# Shaping an antibody Fv against a bacterial response regulatory domain

Our target was a bacterial response regulatory domain-containing protein.

Target sequence: MNTALPILLIEDNPMDVDLTRRAFIRHNLAYPLEVLRDGQEALDFIAGRRAGEPVPSVILLDLKLPKVSGLDVLRAIRAHPDLGTVPVVVLTSSADDGDVHQAYKLGANSYILKSVDFEKFIDVARQIELYWTVLNTPGFSKRV

Starting Fv, numbered sequentially along each chain: VH: QVQLQESGPGLVKPSQTLSLTCSFSGFSRSDLDPLVGWIRQPSGKGLEWLAYILSGDRKSYNPSLKSRLTISKDTSKNQVSLKITSVTAADTAVYFCARVFSYSDVYWGQGTLVTVSS VL: DIQMTQSTSSLSASVGDRVTITCRASQRINDKLAWYQQKPGKAVKLLIYYASSLASGVPSRFSGSGSGTDYTLTISSLQQEDFATYFCQQFLSGTQTFGQGTKLEIK

Computed backbone of the complex, before any changes:
Amino acid sequence: MNTALPILLIEDNPMDVDLTRRAFIRHNLAYPLEVLRDGQEALDFIAGRRAGEPVPSVILLDLKLPKVSGLDVLRAIRAHPDLGTVPVVVLTSSADDGDVHQAYKLGANSYILKSVDFEKFIDVARQIELYWTVLNTPGFSKRV
Amino acid sequence: QVQLQESGPGLVKPSQTLSLTCSFSGFSRSDLDPLVGWIRQPSGKGLEWLAYILSGDRKSYNPSLKSRLTISKDTSKNQVSLKITSVTAADTAVYFCARVFSYSDVYWGQGTLVTVSS
Amino acid sequence: DIQMTQSTSSLSASVGDRVTITCRASQRINDKLAWYQQKPGKAVKLLIYYASSLASGVPSRFSGSGSGTDYTLTISSLQQEDFATYFCQQFLSGTQTFGQGTKLEIK
């Protein structure tokens, strides 16, 4: 059993998912990666949670999702009693995306450009992990 | 270095199933669950994406051809295969496989010609 | 279905020329565009990924630009070895499509 809480990836593009998994493996990140493939799966995941379930270490959220938009998913995350404090990193192809600005207003913590270097993508994920591990916040802690 | 080699029948009769294999050699990385795509090019024409096979045996097919395509992999043999059913002359093309490690790190084979002819 | 259009099917130029090849998508593709070089008898080579990022081992005379629906590949000073066919490719979602190609012929 790994000793880390999972990273939750909300991403519809199967190649982006696969390349994210490969980057984790290449950099020896031991976190389990849980994947939700559209906005409705994300809402169902949020709605189906039981009190005290372990929360993800971080949520990687693509704003461009089918069915339910990533902004609506972010609203649901931030309104959830257990998930509301989990760090959210927005995945985007462009820094100019107006949805990124709106995501920050809704409480997103940072963003990653998918188009750039996967090494930078992994470095951001490591920095988020180190940041929250050092702060020892209850939102990251293991829950019973 | 990573090398990709396509192999196929060369000649296939109409209505039969075309089977192609992509073989990998020269491992310098620990990625044993390859991301592989198939692309074809009819003579004097452009490239047409056919399918990808991803980690965990996930698959993506060109929607216009999906009913005729099956992609599979055999990780024990370092091979990825593509089948195209009910072939016609329109399926005559050079067939390429490509292995994707990242968006910046993509390798193509040299291709294999398949002719569909009576 | 996202169609990619390369309006110029062939183009003639001399060594040393600056060459621009264009590609238009039928909808916005969020810079999820690659450029490929194809020479007869050779494996296809990735030149540019994510519209403007140079792939490993590609000479700096190649560059990509554009956004939204309009993208360009530029060769700043054409060399003899650049005689080839060039394709754009979109990968916005789980499907992919290529432009028709632009054949670059040396005068």
């Amino acid at each position: 059993m790994n000793t880390a809480l999972p990273i939750l990836l909300i991403e519809d593009n199967p190649m982006d998912v696969d390349l994210t998994r490969r980057a984790f493996i290449r950099h020896n990140l031991a976190y389990p990666l849980e994947v939700l493939r559209d906005g409705q799966e994300a809402l169902d995941f949020i709605a189906g949670r039981r009190a005290g379930e372990p929360v993800p270490s971080v949520i990687l959220l693509d704003l461009k999702l089918p069915k339910v938009s990533g902004l609506d998913v972010l609203r649901a995350i931030r309104a959830h009693p257990d998930l509301g404090t989990v760090p959210v990193v927005v995945l985007t192809s462009s820094a100019d995306d107006g949805d990124v600005h709106q995501a920050y207003k809704l409480g997103a913590n940072s963003y990653i450009l998918k188009s750039v270097d996967f090494e930078k993508f992994i470095d951001v994920a490591r920095q988020i992990e180190l940041y929250w591990t050092v702060l020892n916040t209850p939102g990251f802690s293991k829950r019973v | 270095q990573v090398q990709l080699q396509e192999s196929g029948p060369g000649l296939v009769k109409p209505s039969q199933t075309l089977s192609l294999t992509c073989s990998f050699s020269g491992f310098s990385r620990s990625d044993l669950d390859p991301l592989v795509g198939w692309i074809r090019q009819p003579s004097g024409k452009g490239l047409e994406w056919l399918a990808y096979i991803l980690s965990g045996d996930r698959k993506s097919y060109n929607p216009s051809l999906k009913s005729r395509l099956t992609i599979s992999k055999d990780t024990s043999k370092n091979q990825v295969s593509l089948k195209i059913t009910s072939v016609t002359a329109a399926d005559t093309a050079v067939y390429f496989c490509a292995r994707v490690f990242s968006y910046s790190d993509v390798y193509w084979g040299q291709g294999t010609l398949v002719t569909v002819s009576s | 279905d996202i169609q990619m259009t390369q309006s110029t099917s062939s183009l003639s130029a001399s060594v040393g020329d600056r060459v621009t090849i264009t590609c238009r998508a039928s909808q916005r593709i969020n810079d999820k565009l690659a450029w490929y070089q194809q020479k007869p008898g050779k494996a296809v080579k990735l030149l540019i990924y994510y519209a403007s990022s140079l792939a490993s081992g590609v000479p700096s005379r190649f560059s990509g630009s554009g956004s939204g629906t309009d993208y360009t590949l530029t060769i700043s000073s054409l060399q003899q070895e650049d005689f080839a066919t060039y394709f754009c490719q979109q990968f916005l979602s789980g499907t992919q499509t290529f432009g028709q190609g632009t054949k670059l012929e040396i005068k």

Every structure and binding outcome here came from computed predictions, and none was measured.

## 1. VH p.Leu35Pro and VL p.Asn30Asp

Relative to the starting baseline, VH p.Leu35Pro with VL p.Asn30Asp was predicted to bind better. The compact proline kept leucine's contacts with target Met15 and Asp18 but gave up Leu19, while the aspartate settled against target Ser93. A backbone hydrogen bond to target Arg22 passed from VH Asp33 to VH Phe101, suggesting that the loops had resettled. Both swaps were carried forward.

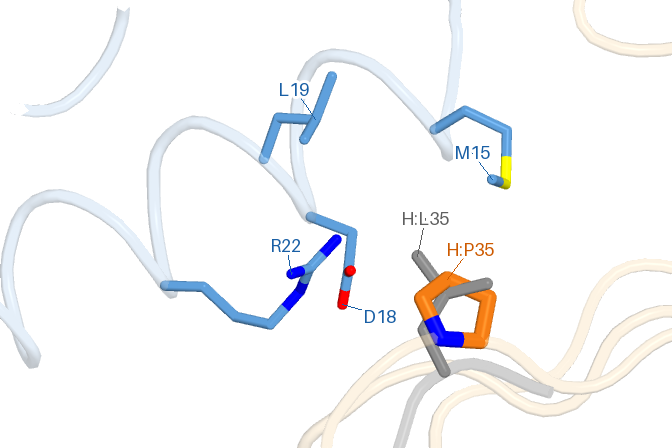
VH p.Leu35Pro near target Met15, Asp18, Leu19 and Arg22, with the old side chain gray, the new one orange and target residues blue. Here and below, any dashes link polar atoms that lie close in one sampled model; the text counts only contacts that most of the models share.

## 2. VH p.Tyr52Trp and VH p.Ser55Lys

Here VH p.Tyr52Trp with VH p.Ser55Lys lowered predicted binding sharply. The tyrosine had rested against target Met15, and the serine had hydrogen-bonded to target Asp18. Larger side chains may have crowded this patch, but the candidate could not be placed reliably, so that remained a guess.

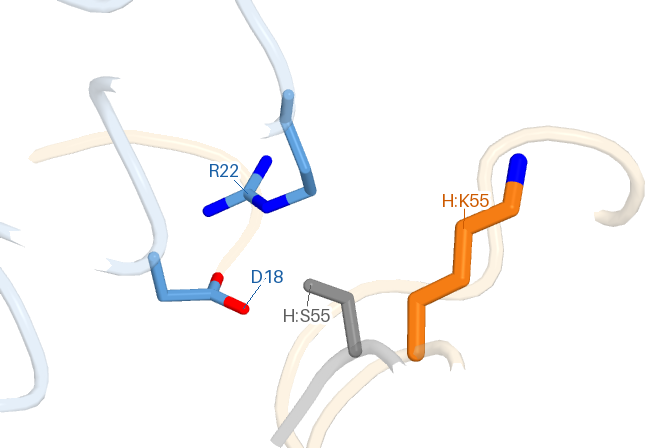
VH p.Ser55Lys, laid onto the earlier pose, beside target Asp18 and Arg22.

## 3. VH p.Tyr103Asn

The predicted outcome of VH p.Tyr103Asn was a loss of binding. Tyrosine had done double duty, lying against target Met15 and Leu19 while hydrogen-bonding to Asp16. Asparagine traded all that for a bond to the backbone of target Lys114. VL Lys32 gained salt bridges, but they apparently could not make up for the ring.

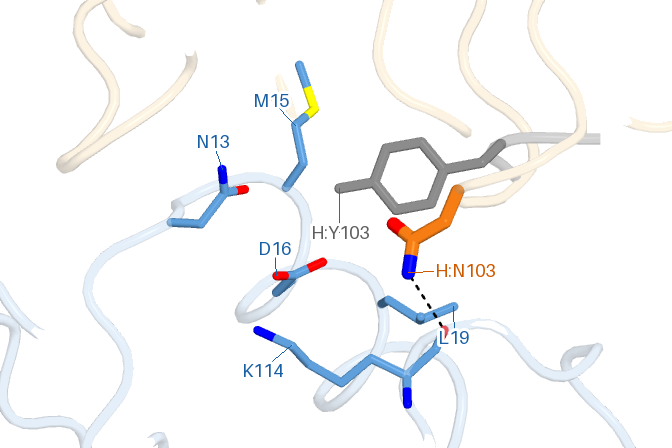
VH p.Tyr103Asn among target Met15, Asp16, Leu19 and Lys114.

## 4. VH p.Ser55Thr and VL p.Leu92Tyr

Modelling placed VH p.Ser55Thr with VL p.Leu92Tyr about level with the baseline. Threonine, which shares serine's hydroxyl, preserved the hydrogen bonding to target Asp18. VL position 92 held target Asn13 through its backbone, which tyrosine could do as well as leucine. Neither swap was kept.

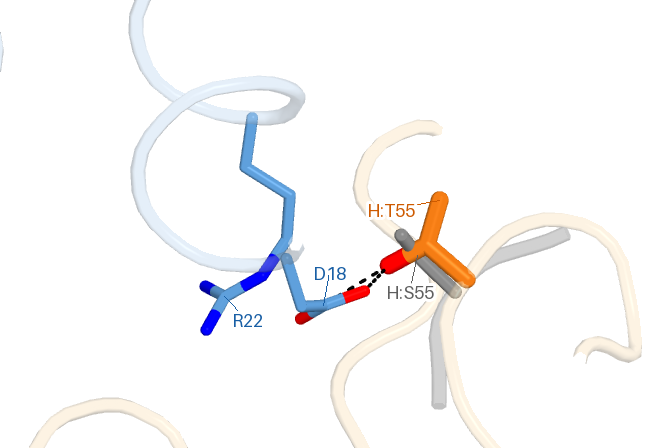
VH p.Ser55Thr beside target Asp18 and Arg22.

## 5. VL p.Ser93Ile

For VL p.Ser93Ile, predicted binding was lower. Both side chains only grazed target Asn13, so the local contacts offered little explanation. Farther away, VH Leu54 lost touch with target Asp18, while VH Tyr103 drew against target Asp16.

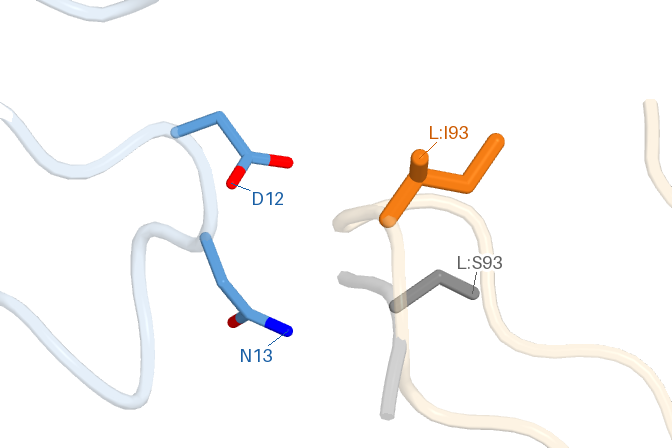
VL p.Ser93Ile near target Asp12 and Asn13.

## 6. VH p.Val100Ile and VL p.Leu92Arg

With VH p.Val100Ile and VL p.Leu92Arg in place, the candidate was predicted to outbind the baseline. Isoleucine met target Met15 as valine had. Arginine retained the backbone bond to target Asn13, then added a salt bridge to Asp12 and a hydrogen bond to the Lys64 backbone. Its reach and positive charge plausibly suited that spot, although neither swap was tested alone. Both entered the baseline.

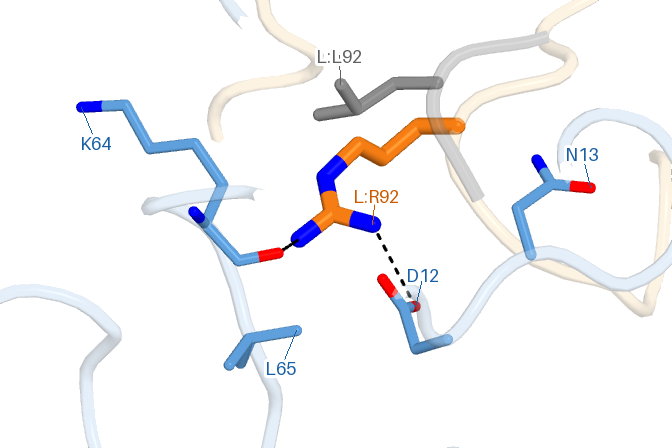
VL p.Leu92Arg among target Asp12, Asn13, Lys64 and Leu65.

## 7. VH p.Pro35Leu and VL p.Arg92Val

Relative to that baseline, VH p.Pro35Leu with VL p.Arg92Val was expected to bind far worse. Short, nonpolar valine lost arginine's bonds to target Asp12, Asn13 and Lys64. Leucine met target Leu19 instead of Met15 and Asp18, and the bond to target Arg22 returned from VH Phe101 to VH Asp33. Either disturbance could have contributed.

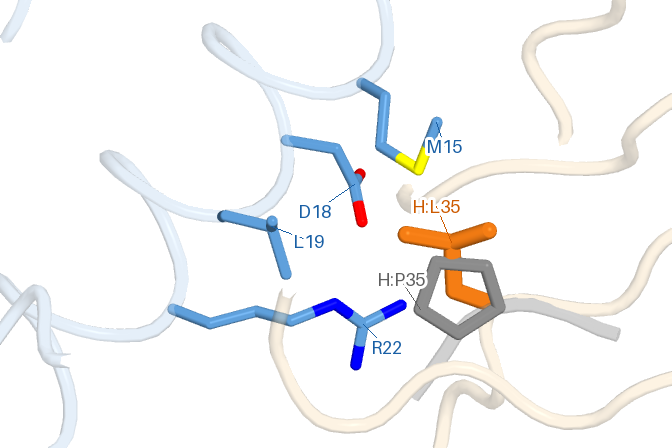
VH p.Pro35Leu near target Met15, Asp18, Leu19 and Arg22.

## 8. VH p.Leu54Ile

Here VH p.Leu54Ile reduced computed binding. Isoleucine still touched target Pro14 and Asp18 but no longer Met15, and neighboring VH Ser55 lost its backbone bond to target Asp18 and its contact with Arg22. Moving the side chain's branch closer to the backbone may have disturbed how this loop sat on the helix.

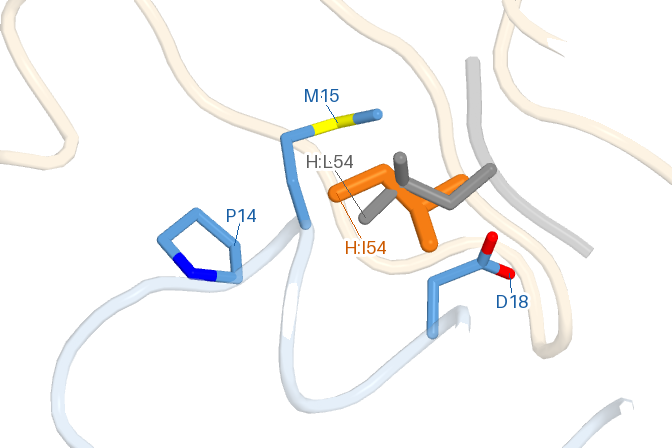
VH p.Leu54Ile beside target Pro14, Met15 and Asp18.

## 9. VH p.Ser30Val and VH p.Ser102Val

The modelled outcome of VH p.Ser30Val with VH p.Ser102Val was a large loss. VH Val30 gave up a faint contact with target Arg26, while VH Val102 spread from target Phe118 to Leu19 and Asp117 as well. Meanwhile, VH Pro35 left target Asp18, and VL Asp30 lost its backbone bond to target Ser93. Extra local contact seemed to come at the expense of the wider fit.

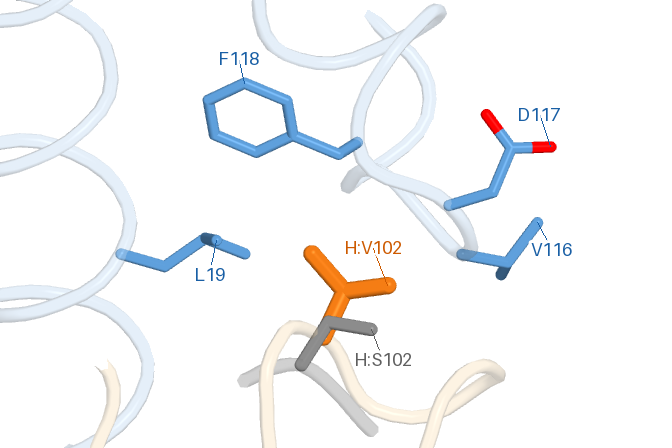
VH p.Ser102Val among target Leu19, Val116, Asp117 and Phe118.

## 10. VH p.Ile100Leu and VL p.Tyr50Arg

Prediction put VH p.Ile100Leu with VL p.Tyr50Arg far below the baseline. Leucine maintained contact with target Met15. Arginine exchanged tyrosine's packing against target Ser115 for a salt bridge to Asp16, but also approached positively charged Lys114. Repulsion may have offset the new bridge, though the leucine could have shared the blame.

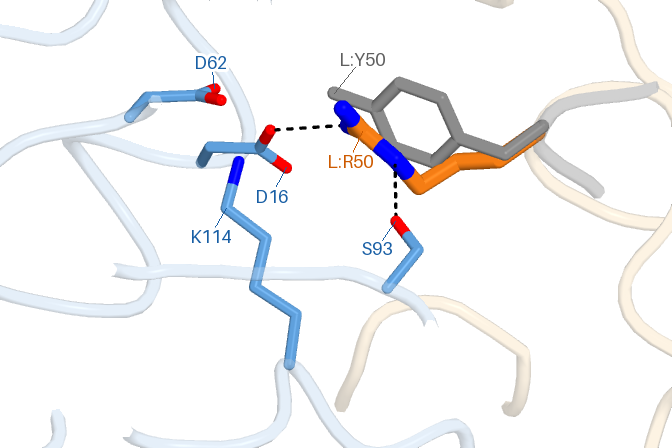
VL p.Tyr50Arg near target Asp16, Asp62, Ser93 and Lys114, with the old binder laid onto the new pose.

## 11. VH p.Tyr103His and VL p.Asp30Asn

For VH p.Tyr103His with VL p.Asp30Asn, expected binding was lower. Histidine still touched target Met15 and hydrogen-bonded to Asp16, but no longer reached Leu19. The asparagine lost a backbone bond to target Ser93. The effects could not be separated, yet a smaller residue at VH position 103 had again accompanied a decline.

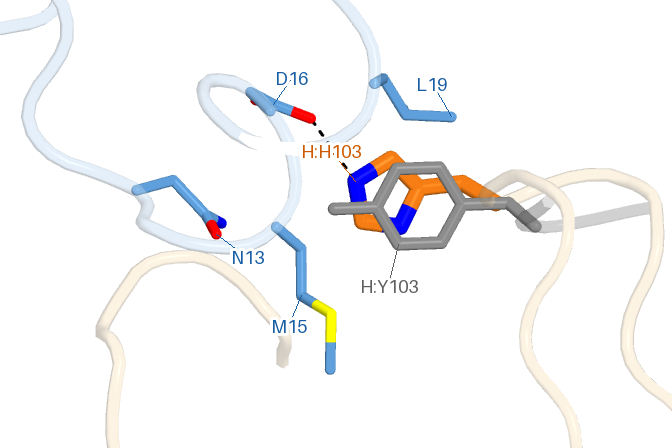
VH p.Tyr103His among target Asn13, Met15, Asp16 and Leu19.

## 12. VH p.Leu32Trp

With VH p.Leu32Trp in place, predicted binding roughly matched the baseline. Leucine had only brushed target Arg22, Arg26 and Phe118, and tryptophan found no lasting partner. Little was lost or gained, and leucine stayed.

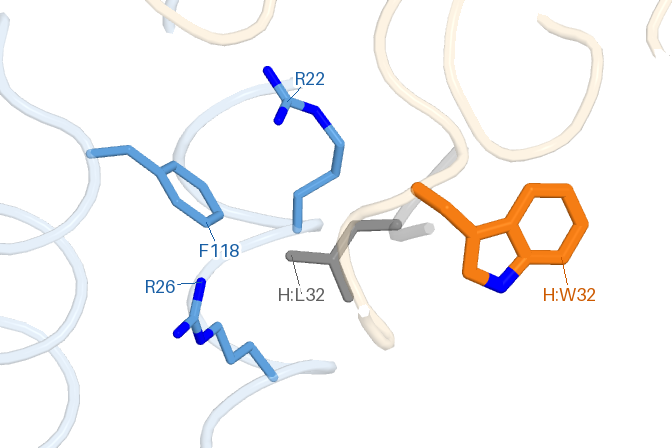
VH p.Leu32Trp near target Arg22, Arg26 and Phe118.

## 13. VL p.Ser93Tyr and VL p.Gln96Met

Relative to the baseline, VL p.Ser93Tyr with VL p.Gln96Met was predicted to bind about the same. Their glancing contacts, with target Asn13 and Met15 respectively, disappeared and had presumably contributed little. Neither swap was retained.

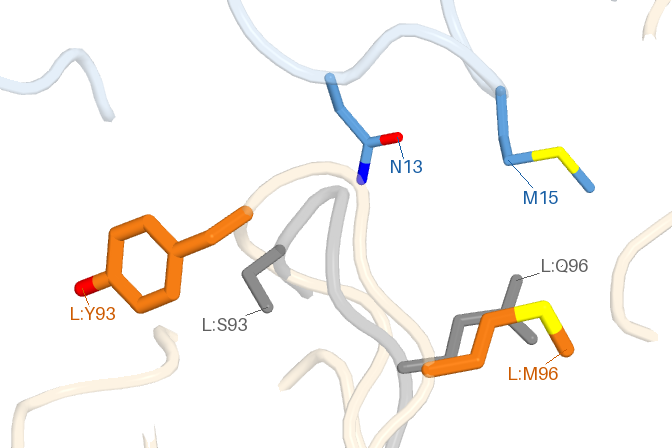
VL p.Ser93Tyr and VL p.Gln96Met near target Asn13 and Met15.

## 14. VL p.Ser53Arg

Here VL p.Ser53Arg raised predicted binding. Serine had made no consistent contact, whereas arginine lay against target Ser115 and hydrogen-bonded to it. No salt bridge appeared, so length and hydrogen bonding offered the likeliest explanation. This swap joined the baseline.

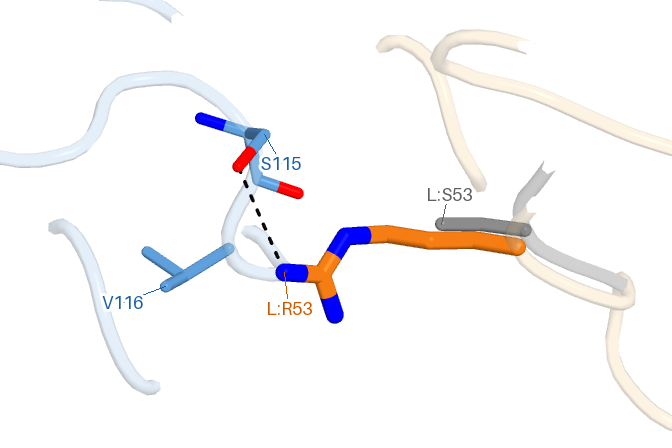
VL p.Ser53Arg beside target Ser115 and Val116.

## 15. VH p.Ser104Ile

The computed outcome of VH p.Ser104Ile was a steep loss of binding. Serine had sat just within reach of target Asp117 and Phe118. A branched, nonpolar replacement may not have fitted there, but no trustworthy arrangement of the complex emerged to confirm it.

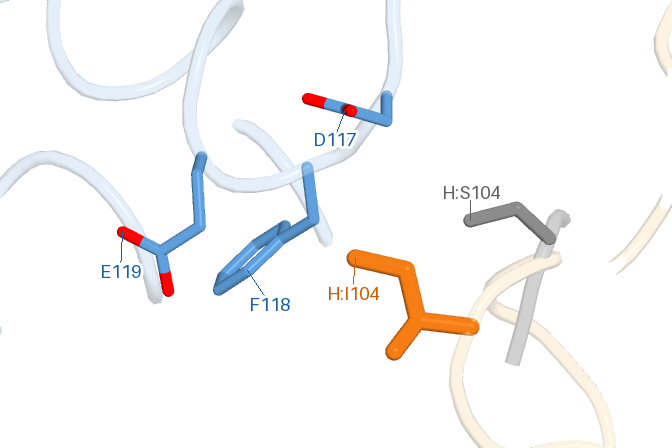
VH p.Ser104Ile, laid onto the earlier pose, near target Asp117, Phe118 and Glu119.

## 16. VH p.Leu32Ile and VL p.Tyr49Arg

Modelling placed VH p.Leu32Ile with VL p.Tyr49Arg below the baseline. By now VH Leu32 rested against target Arg26 and Phe118, and isoleucine lost both. In the framework, arginine dropped tyrosine's light contacts with target Ser115 and Asp117. VH Tyr103 also shifted off target Met15, so lost packing at several places could have mattered.

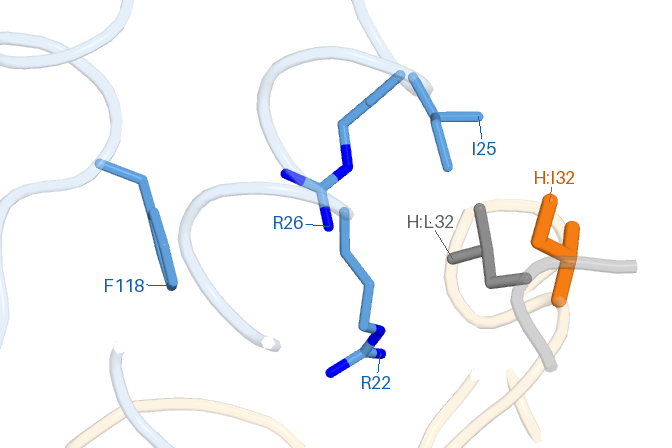
VH p.Leu32Ile near target Arg22, Ile25, Arg26 and Phe118.

## 17. VL p.Asp31Ile

For VL p.Asp31Ile, predicted binding was higher. Aspartate had lacked a stable partner, while isoleucine nestled against target Ser93. Exchanging an unused charge for packing surface probably helped, and the swap was kept.

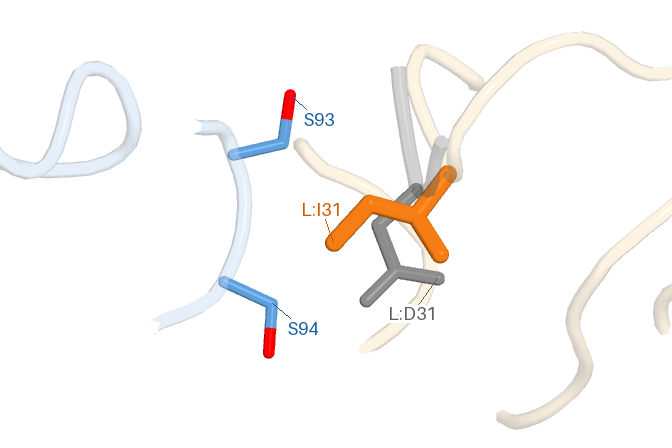
VL p.Asp31Ile beside target Ser93 and Ser94.

## What the predictions favored

That last candidate was the best overall, with predicted binding far above the start. It carried p.Leu35Pro and p.Val100Ile in VH, and p.Asn30Asp, p.Asp31Ile, p.Ser53Arg and p.Leu92Arg in VL.

Final sequence: VH: QVQLQESGPGLVKPSQTLSLTCSFSGFSRSDLDPPVGWIRQPSGKGLEWLAYILSGDRKSYNPSLKSRLTISKDTSKNQVSLKITSVTAADTAVYFCARIFSYSDVYWGQGTLVTVSS VL: DIQMTQSTSSLSASVGDRVTITCRASQRIDIKLAWYQQKPGKAVKLLIYYASRLASGVPSRFSGSGSGTDYTLTISSLQQEDFATYFCQQFRSGTQTFGQGTKLEIK

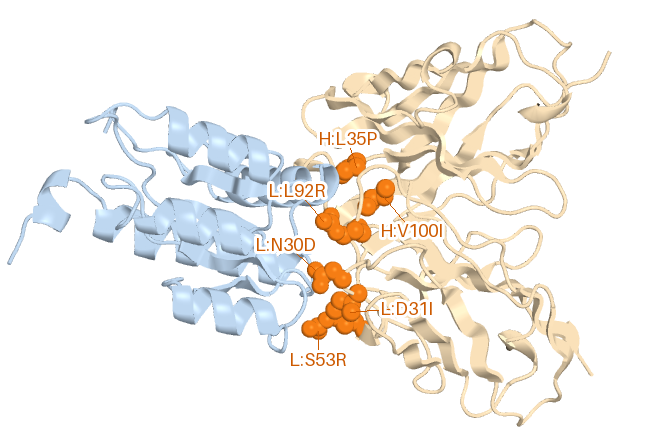
The final complex, with the target pale blue, the binder pale orange and side chains changed from the start as orange spheres.

So what did this target want? In VH, the predictions favored close nonpolar packing around target Met15 and Asp18, supplied by VH Pro35, Tyr52, Leu54 and Ile100. A small hydroxyl residue at VH position 55 suited target Asp18, and VH Tyr103 combined a ring for target Met15 and Leu19 with a hydrogen bond to Asp16.

In VL, they favored long hydrogen-bond donors, with VL Arg92 reaching target Asp12 and Lys64, and VL Arg53 reaching target Ser115. VL Lys32 paired with target Asp16 and Asp62, while VL Asp30, Ile31 and Tyr50 gathered around target Ser93.

They disfavored shrinking VH Tyr103, or putting isoleucine at VH positions 54 and 104 or VL position 93. Paired swaps also cautioned, less certainly, against extra bulk at VH positions 52, 55 and 102, and against more positive charge beside target Lys114. New contacts tended to pay off when the existing fit survived.